Interviewer: The target is a glutaredoxin family protein from Corynebacterium.

Target sequence: MKTVELMVRSTCGSCERVAAQIAPVVEKCGAELMLVDVDLDPDNAAEYGDRVPVVVIDGEELACWEVDNADLEAALLA

Starting antibody Fv, numbered sequentially along each chain: VH: QVQLVQSGAEVKKPGASVKVSCKAFGYTFTDYSIHWVRQAPGQGLEWVGWINSDSGKTRYAQKFQGRVTMTRDTSISTAYMELSRLRSDDTAVYYCARQDGDGLFLLDSWGQGTMVTVSS VL: DIQMTQSPSSVSASVGDRVTIACQASQYISTFLNWYQQRPGKAPQLLIYAASSLHSGVPSRFSGSGSGTDFTLTINSLQPEDFATYYCQQVVRSPRTFGGGTKLEIK

Predicted complex (target, then binder):
Amino acid sequence: MKTVELMVRSTCGSCERVAAQIAPVVEKCGAELMLVDVDLDPDNAAEYGDRVPVVVIDGEELACWEVDNADLEAALLA
Amino acid sequence: QVQLVQSGAEVKKPGASVKVSCKAFGYTFTDYSIHWVRQAPGQGLEWVGWINSDSGKTRYAQKFQGRVTMTRDTSISTAYMELSRLRSDDTAVYYCARQDGDGLFLLDSWGQGTMVTVSS
Amino acid sequence: DIQMTQSPSSVSASVGDRVTIACQASQYISTFLNWYQQRPGKAPQLLIYAASSLHSGVPSRFSGSGSGTDFTLTINSLQPEDFATYYCQQVVRSPRTFGGGTKLEIK
């Protein structure tokens, strides 16, 4: 089972929208969605904080700011 | 019209195992995942885990890791939960529930529950 | 694990009252919060999903609000059939934890 981490920040206006956008695809593909608050981990804040939301699949970044659901589905089924 | 029918109540001794079944009716079983949730007498709901009915892949709460096994038989539209090395604090009603496929992880249909009693 | 804290643990109210139940997550969960109603001796039933969306067939006297960590279930004009225990559930990650429940008793 693949894990999708969506890197988010409480000050990020678009993070909620992207989370809602990708949740159906993640469920359909039998994967797990996890929202990761970057401010709870200094390494995540340094890596992702200026680019939230960031879609990460099993540790590998797929997209930031926006994501195409077809790209996400293809990556989850690969 | 969607219905989940669970197996009957079980009485077990500590150290034994129990396997609860959950048979699905009224929908295509492989299109929806099954969650297992338990409720000890007078207590709240506790998520145990889930199984993807199509792939058979599972995720368990860490508390149950190593003691729970979730399986399914797609030919009879049935999910199973087996809990081993039972303790008295495993006494609970065990529910299966169907996850709606609309991506909101909502549990829109529940079985009637199976009482599992663990006593010496 | 994400802890879900409900308050109050119980409330007594009269038919026609407005009742508000709170749920707080220990971490940010966006709107990935569902509400369930459980009548005595019955399985839970879905009331609200995505924090604020009413499930099919749920009366409009139920409403949900909130995002992030703080969520509210409101019942306007309480009816006798609303006597039940209410649970919130976060669905952002495993284990998909429930709140401790709020028991609503009719005076």

Designer: Every structure we discuss, and every gain, loss or lack of change in binding, is a computed estimate rather than a measurement.

Interviewer: The first step is VL Q27G. What happens?

Designer: It is predicted to impair binding severely. VL Q27, in CDR-L1, has no stable contact with the target, yet the variant cannot be placed reliably on it. Contacts don't explain the loss, though glycine may loosen the loop.

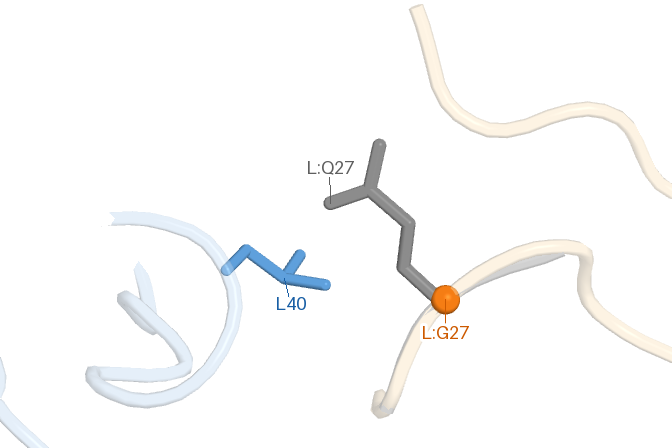
VL Q27G is overlaid on the parent's pose near target L40, with the old side chain gray, the new residue orange and the target blue. Here and below, any dashes link polar atoms that lie close in one sampled model; the text follows the consensus of the predictions, so the two can differ.

Interviewer: What about VH F105I with VL S94P?

Designer: The pair is predicted to impair binding greatly. In the parent, VH F105 in CDR-H3 rests against target A23 and E27, while VL S94 in CDR-L3 grazes target E32. The variant has no dependable bound model, and neither mutation can be blamed alone.

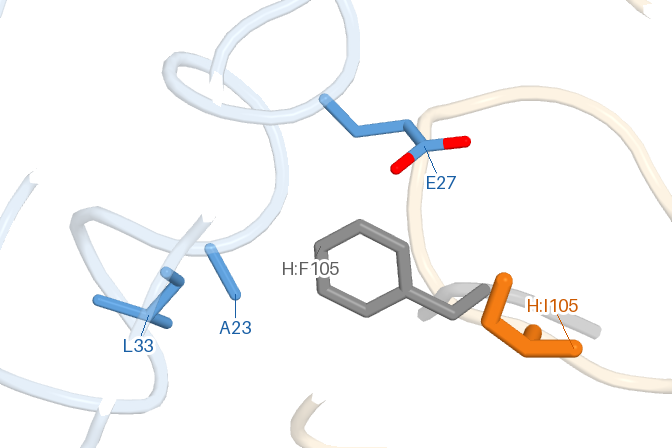
VH F105I is shown with target A23, E27 and L33.

Interviewer: And VH Q99F with VL R96H?

Designer: Together they are predicted to impair binding. VH Q99 in CDR-H3 hydrogen-bonds to target E27, whereas VL R96 in CDR-L3 has no consistent partner. The new contacts are uncertain, but a phenylalanine side chain cannot donate that bond, and losing arginine's charge may be unhelpful near an acidic surface.

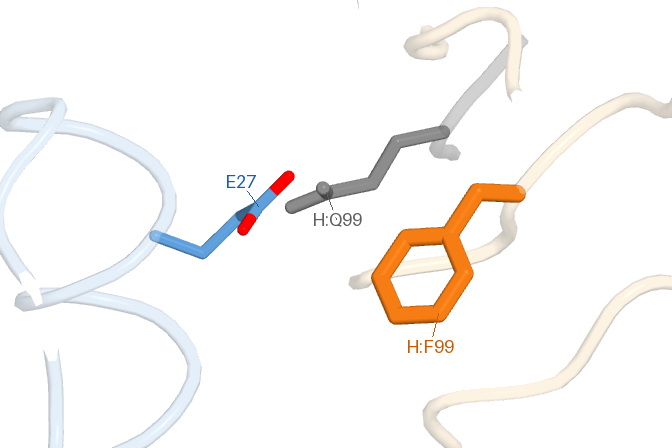
VH Q99F is shown beside target E27.

Interviewer: How does VL Y28K/F32L fare?

Designer: This step is predicted to impair binding sharply. Both CDR-L1 rings lie against target L35, with VL Y28 also reaching target V8, and VL F32 target A19 and A23. Without them, no clear binding arrangement emerges. A charged lysine and a smaller leucine probably cover this hydrophobic patch less well.

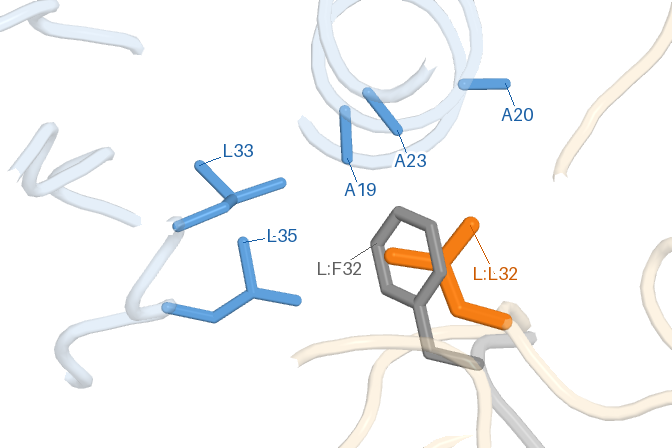
VL F32L appears with target A19, A20, A23, L33 and L35.

Interviewer: What does VH F105H with VL T31K do?

Designer: It is predicted to impair binding badly. A more polar ring replaces the phenylalanine on target A23 and E27, and lysine replaces a CDR-L1 threonine that brushes target E16. Lysine might seem suited to that glutamate, but the variant's placement is too uncertain to show any pairing.

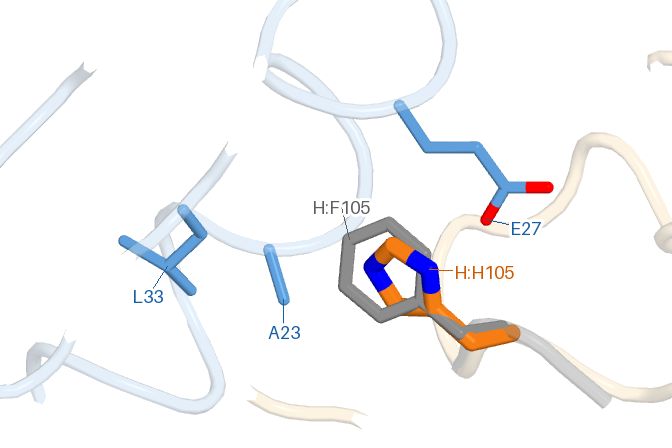
VH F105H is overlaid on the parent's pose with target A23, E27 and L33.

Interviewer: And VH W50Y/D102K?

Designer: These mutations are predicted to impair binding heavily, leaving no trustworthy complex. In the parent, VH W50 in CDR-H2 makes no lasting contact, and VH D102 in CDR-H3 only skims target P24. Such sparse contacts explain little; the smaller ring or the reversed charge could be responsible.

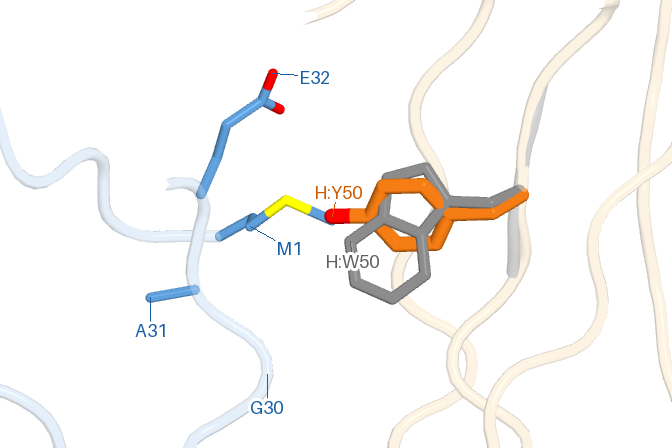
VH W50Y is overlaid on the parent's pose with target M1, G30, A31 and E32.

Interviewer: What comes of VH D100A with VL R93L?

Designer: The combination is predicted to impair binding strongly, so the starting design is still the parent. VL R93 in CDR-L3 leans on target M34, while VH D100 in CDR-H3 has no regular target contact. The variant's position is unresolved. Removing two charged side chains may disturb the loops as well as that contact.

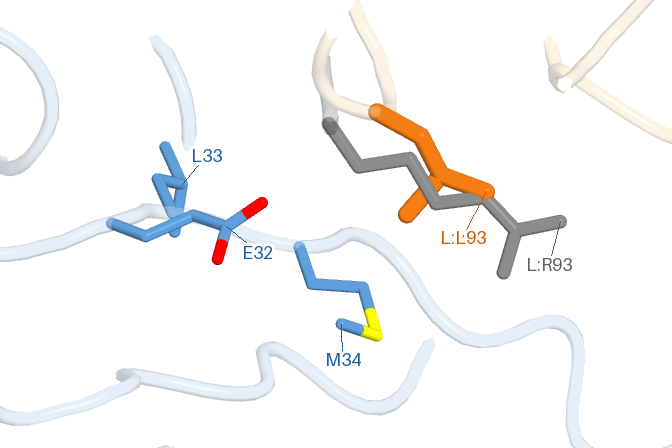
VL R93L is shown with target E32, L33 and M34.

Interviewer: What about VH K57L/G101L?

Designer: This pair is predicted to improve binding, and the variant becomes the parent. Neither original residue engages the target steadily. Now VH L57 in CDR-H2 lightly touches target E27 through G30, and VH L101 in CDR-H3 brushes target P24 and K28. VH D102 also gains a salt bridge to target K28, although VH Q99 loses its hydrogen bond to target E27. The added nonpolar surface may help seat the loops at this end of the helix, but the credit belongs to the pair.

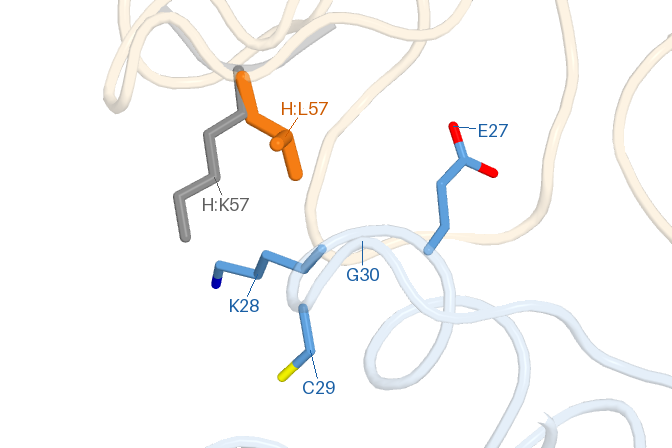
VH K57L appears with target E27, K28, C29 and G30, with the old binder overlaid on the new pose.

Interviewer: How does VL T31N compare?

Designer: Predicted binding is essentially unchanged, and the mutation is not kept. Asparagine lies more fully against target E16 than threonine does, but the extra contact brings no evident benefit.

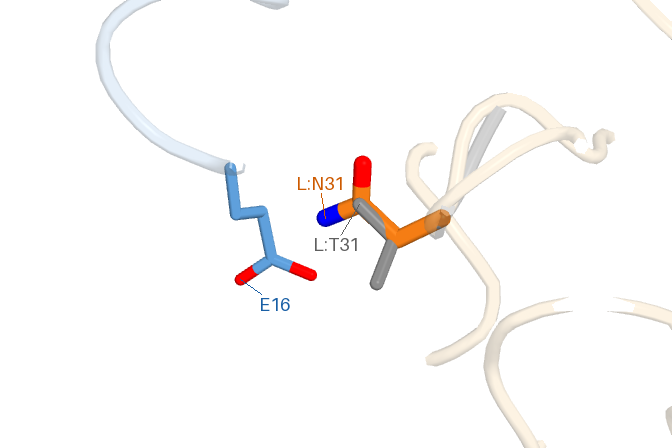
VL T31N is shown beside target E16.

Interviewer: And VH G103T?

Designer: It is predicted to improve binding and is carried forward. Like glycine, threonine at this CDR-H3 position only grazes target P24. Around it, VH Q99 regains its hydrogen bond to target E27, VH W50 loses the one it makes to that residue in the parent, and VH F105 settles against target A23 and P24. The branched side chain may restrict the loop to a more useful shape.

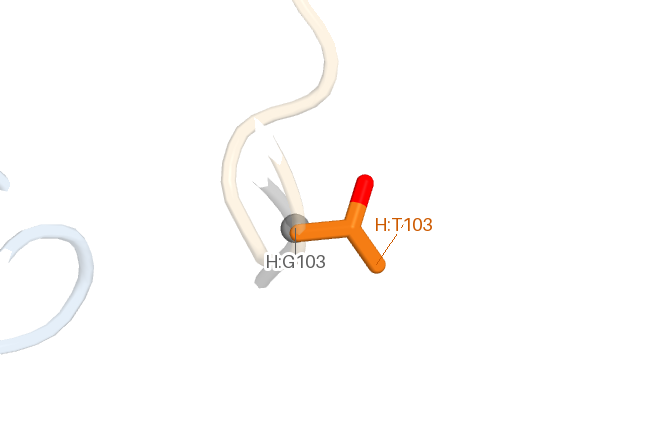
VH G103T is shown with no target residue close enough to draw.

Interviewer: What does VH F105I do by itself on this parent?

Designer: It is predicted to leave binding about the same, and phenylalanine stays. Isoleucine gives up the contacts with target A23 and P24 and forms no stable replacements, so they seem dispensable here. That casts suspicion on VL S94P in the earlier pair, but the parents differ, so the question stays open.

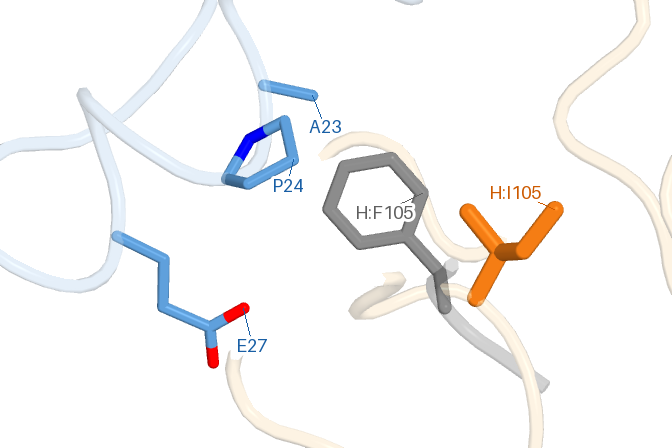
VH F105I appears with target A23, P24 and E27.

Interviewer: What about VH F105D with VL Y28N?

Designer: This step is predicted to impair binding drastically. In the parent, VH F105 meets target A23 and P24, and VL Y28 spreads over target V8, S10, L35 and D37. The variant has no reliable docked structure. Asparagine may be too small and polar to replace tyrosine, and aspartate may be repelled by target E27; their effects can't be separated.

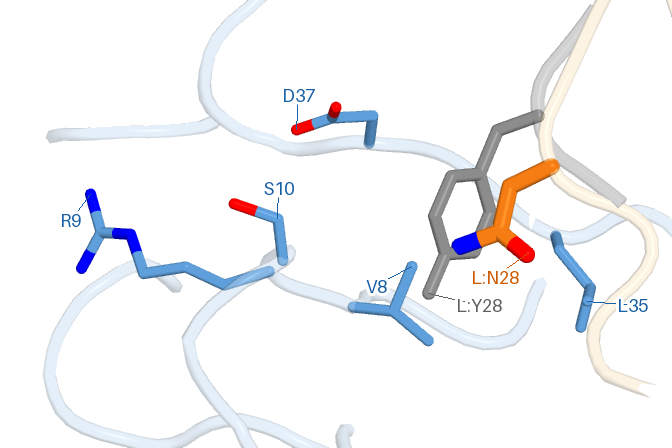
VL Y28N is shown with target V8, R9, S10, L35 and D37.

Interviewer: How does VH L57A fare?

Designer: Shortening this side chain is predicted to impair binding, so leucine stays. It sits against target G30, whereas alanine holds no contact, and the hydrogen bond from VH Q99 to target E27 disappears too. This suggests that leucine's reach contributes in its own right.

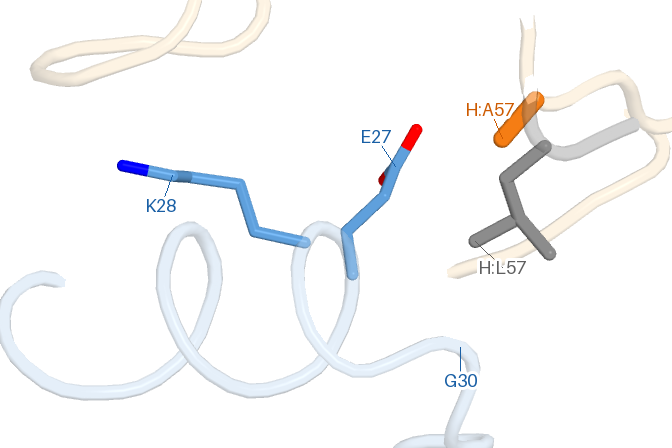
VH L57A appears with target E27, K28 and G30.

Interviewer: And VH L107I?

Designer: The mutation is predicted to improve binding, giving a new parent. Neither side chain at this CDR-H3 position has a persistent target contact. However, VH L104 now nestles against target A23 and E27, while VH F105 moves from target A23 and P24 to A20. The effect looks indirect: branching nearer the backbone may reposition the loop.

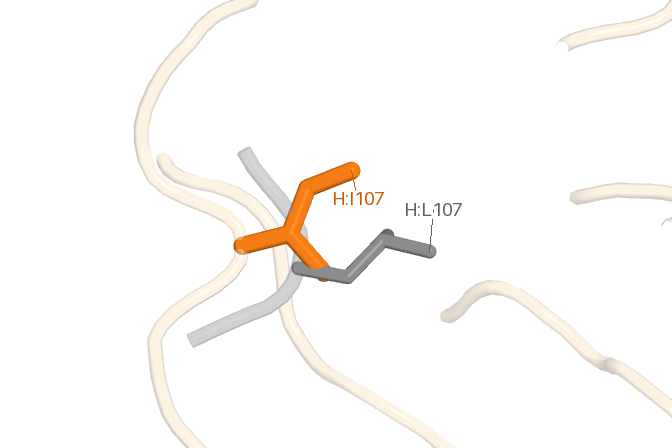
VH L107I is shown with no target residue near enough to include.

Interviewer: What happens with VH R59V/Q99Y?

Designer: They are predicted to impair binding greatly and are dropped. In the parent, VH R59 in CDR-H2 lies against target G30 and hydrogen-bonds to its backbone; valine merely brushes target E32. Tyrosine at VH 99 touches target E27 without glutamine's hydrogen bond, and the salt bridge from VH D102 to target K28 is lost. VH L57 gains contact with target G30, and VL F32 with target A20, but this packing apparently cannot replace the polar bonds.

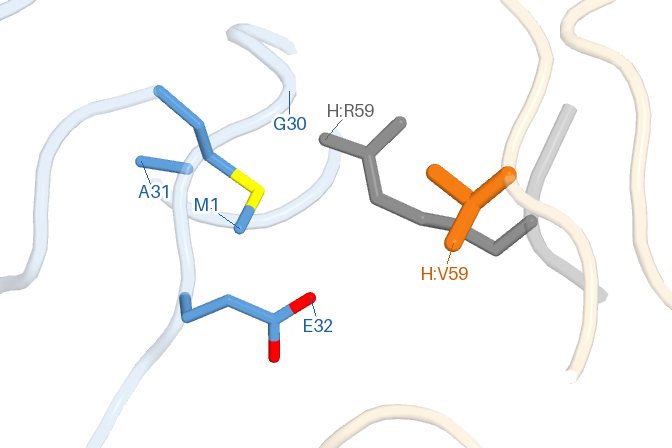
VH R59V is shown with target M1, G30, A31 and E32.

Interviewer: Which design ranks best overall?

Designer: The one carrying VH K57L/G101L/G103T/L107I, with VL unchanged. It is predicted to bind far better than the start, with a confidently modelled interface.

Its sequence is: VH: QVQLVQSGAEVKKPGASVKVSCKAFGYTFTDYSIHWVRQAPGQGLEWVGWINSDSGLTRYAQKFQGRVTMTRDTSISTAYMELSRLRSDDTAVYYCARQDLDTLFLIDSWGQGTMVTVSS VL: DIQMTQSPSSVSASVGDRVTIACQASQYISTFLNWYQQRPGKAPQLLIYAASSLHSGVPSRFSGSGSGTDFTLTINSLQPEDFATYYCQQVVRSPRTFGGGTKLEIK

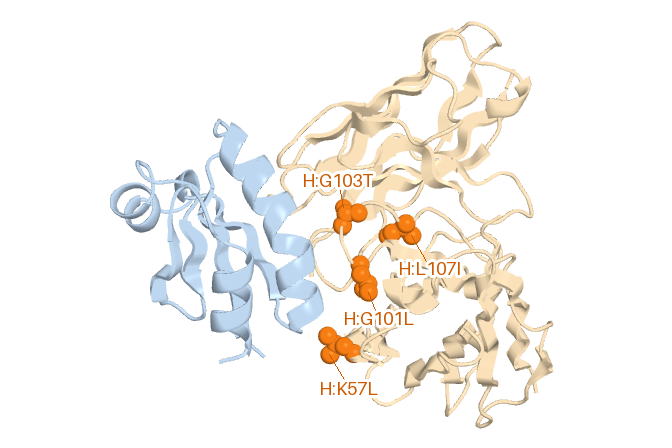
The whole final complex shows the target in pale blue, the binder in pale orange and the side chains that differ from the start as orange spheres.

Interviewer: So what does this target want from a binder?

Designer: The predictions favor aromatic cover for its hydrophobic patch: VL Y28 over target V8, S10 and L35, and VL F32 over target A19, A23 and L35, with VL V92 alongside. Along the helix they favor nonpolar side chains, with VH L101 at target K28, VH L104 across target A23, P24 and E27, and VH W50 at target E27. VH F105 meets target A20, though isoleucine is tolerated there in one parent.

They also favor matched polar partners. Target E27 takes a hydrogen bond from VH Q99 and a salt bridge from VL R96. Target K28 pairs with VH D102, and target E32 with VL R93. VH R59 bonds to the backbone of target G30, and framework VL S67 to target E16.

In support, the predictions prefer leucine over alanine at VH 57, and the branched VH T103 and I107, which probably shape CDR-H3. They argue against glycine at VL 27, and against combinations that strip the CDR-L1 rings, make VH 105 polar, reverse the charge at VH 102 or trade hydrogen bonds for packing alone.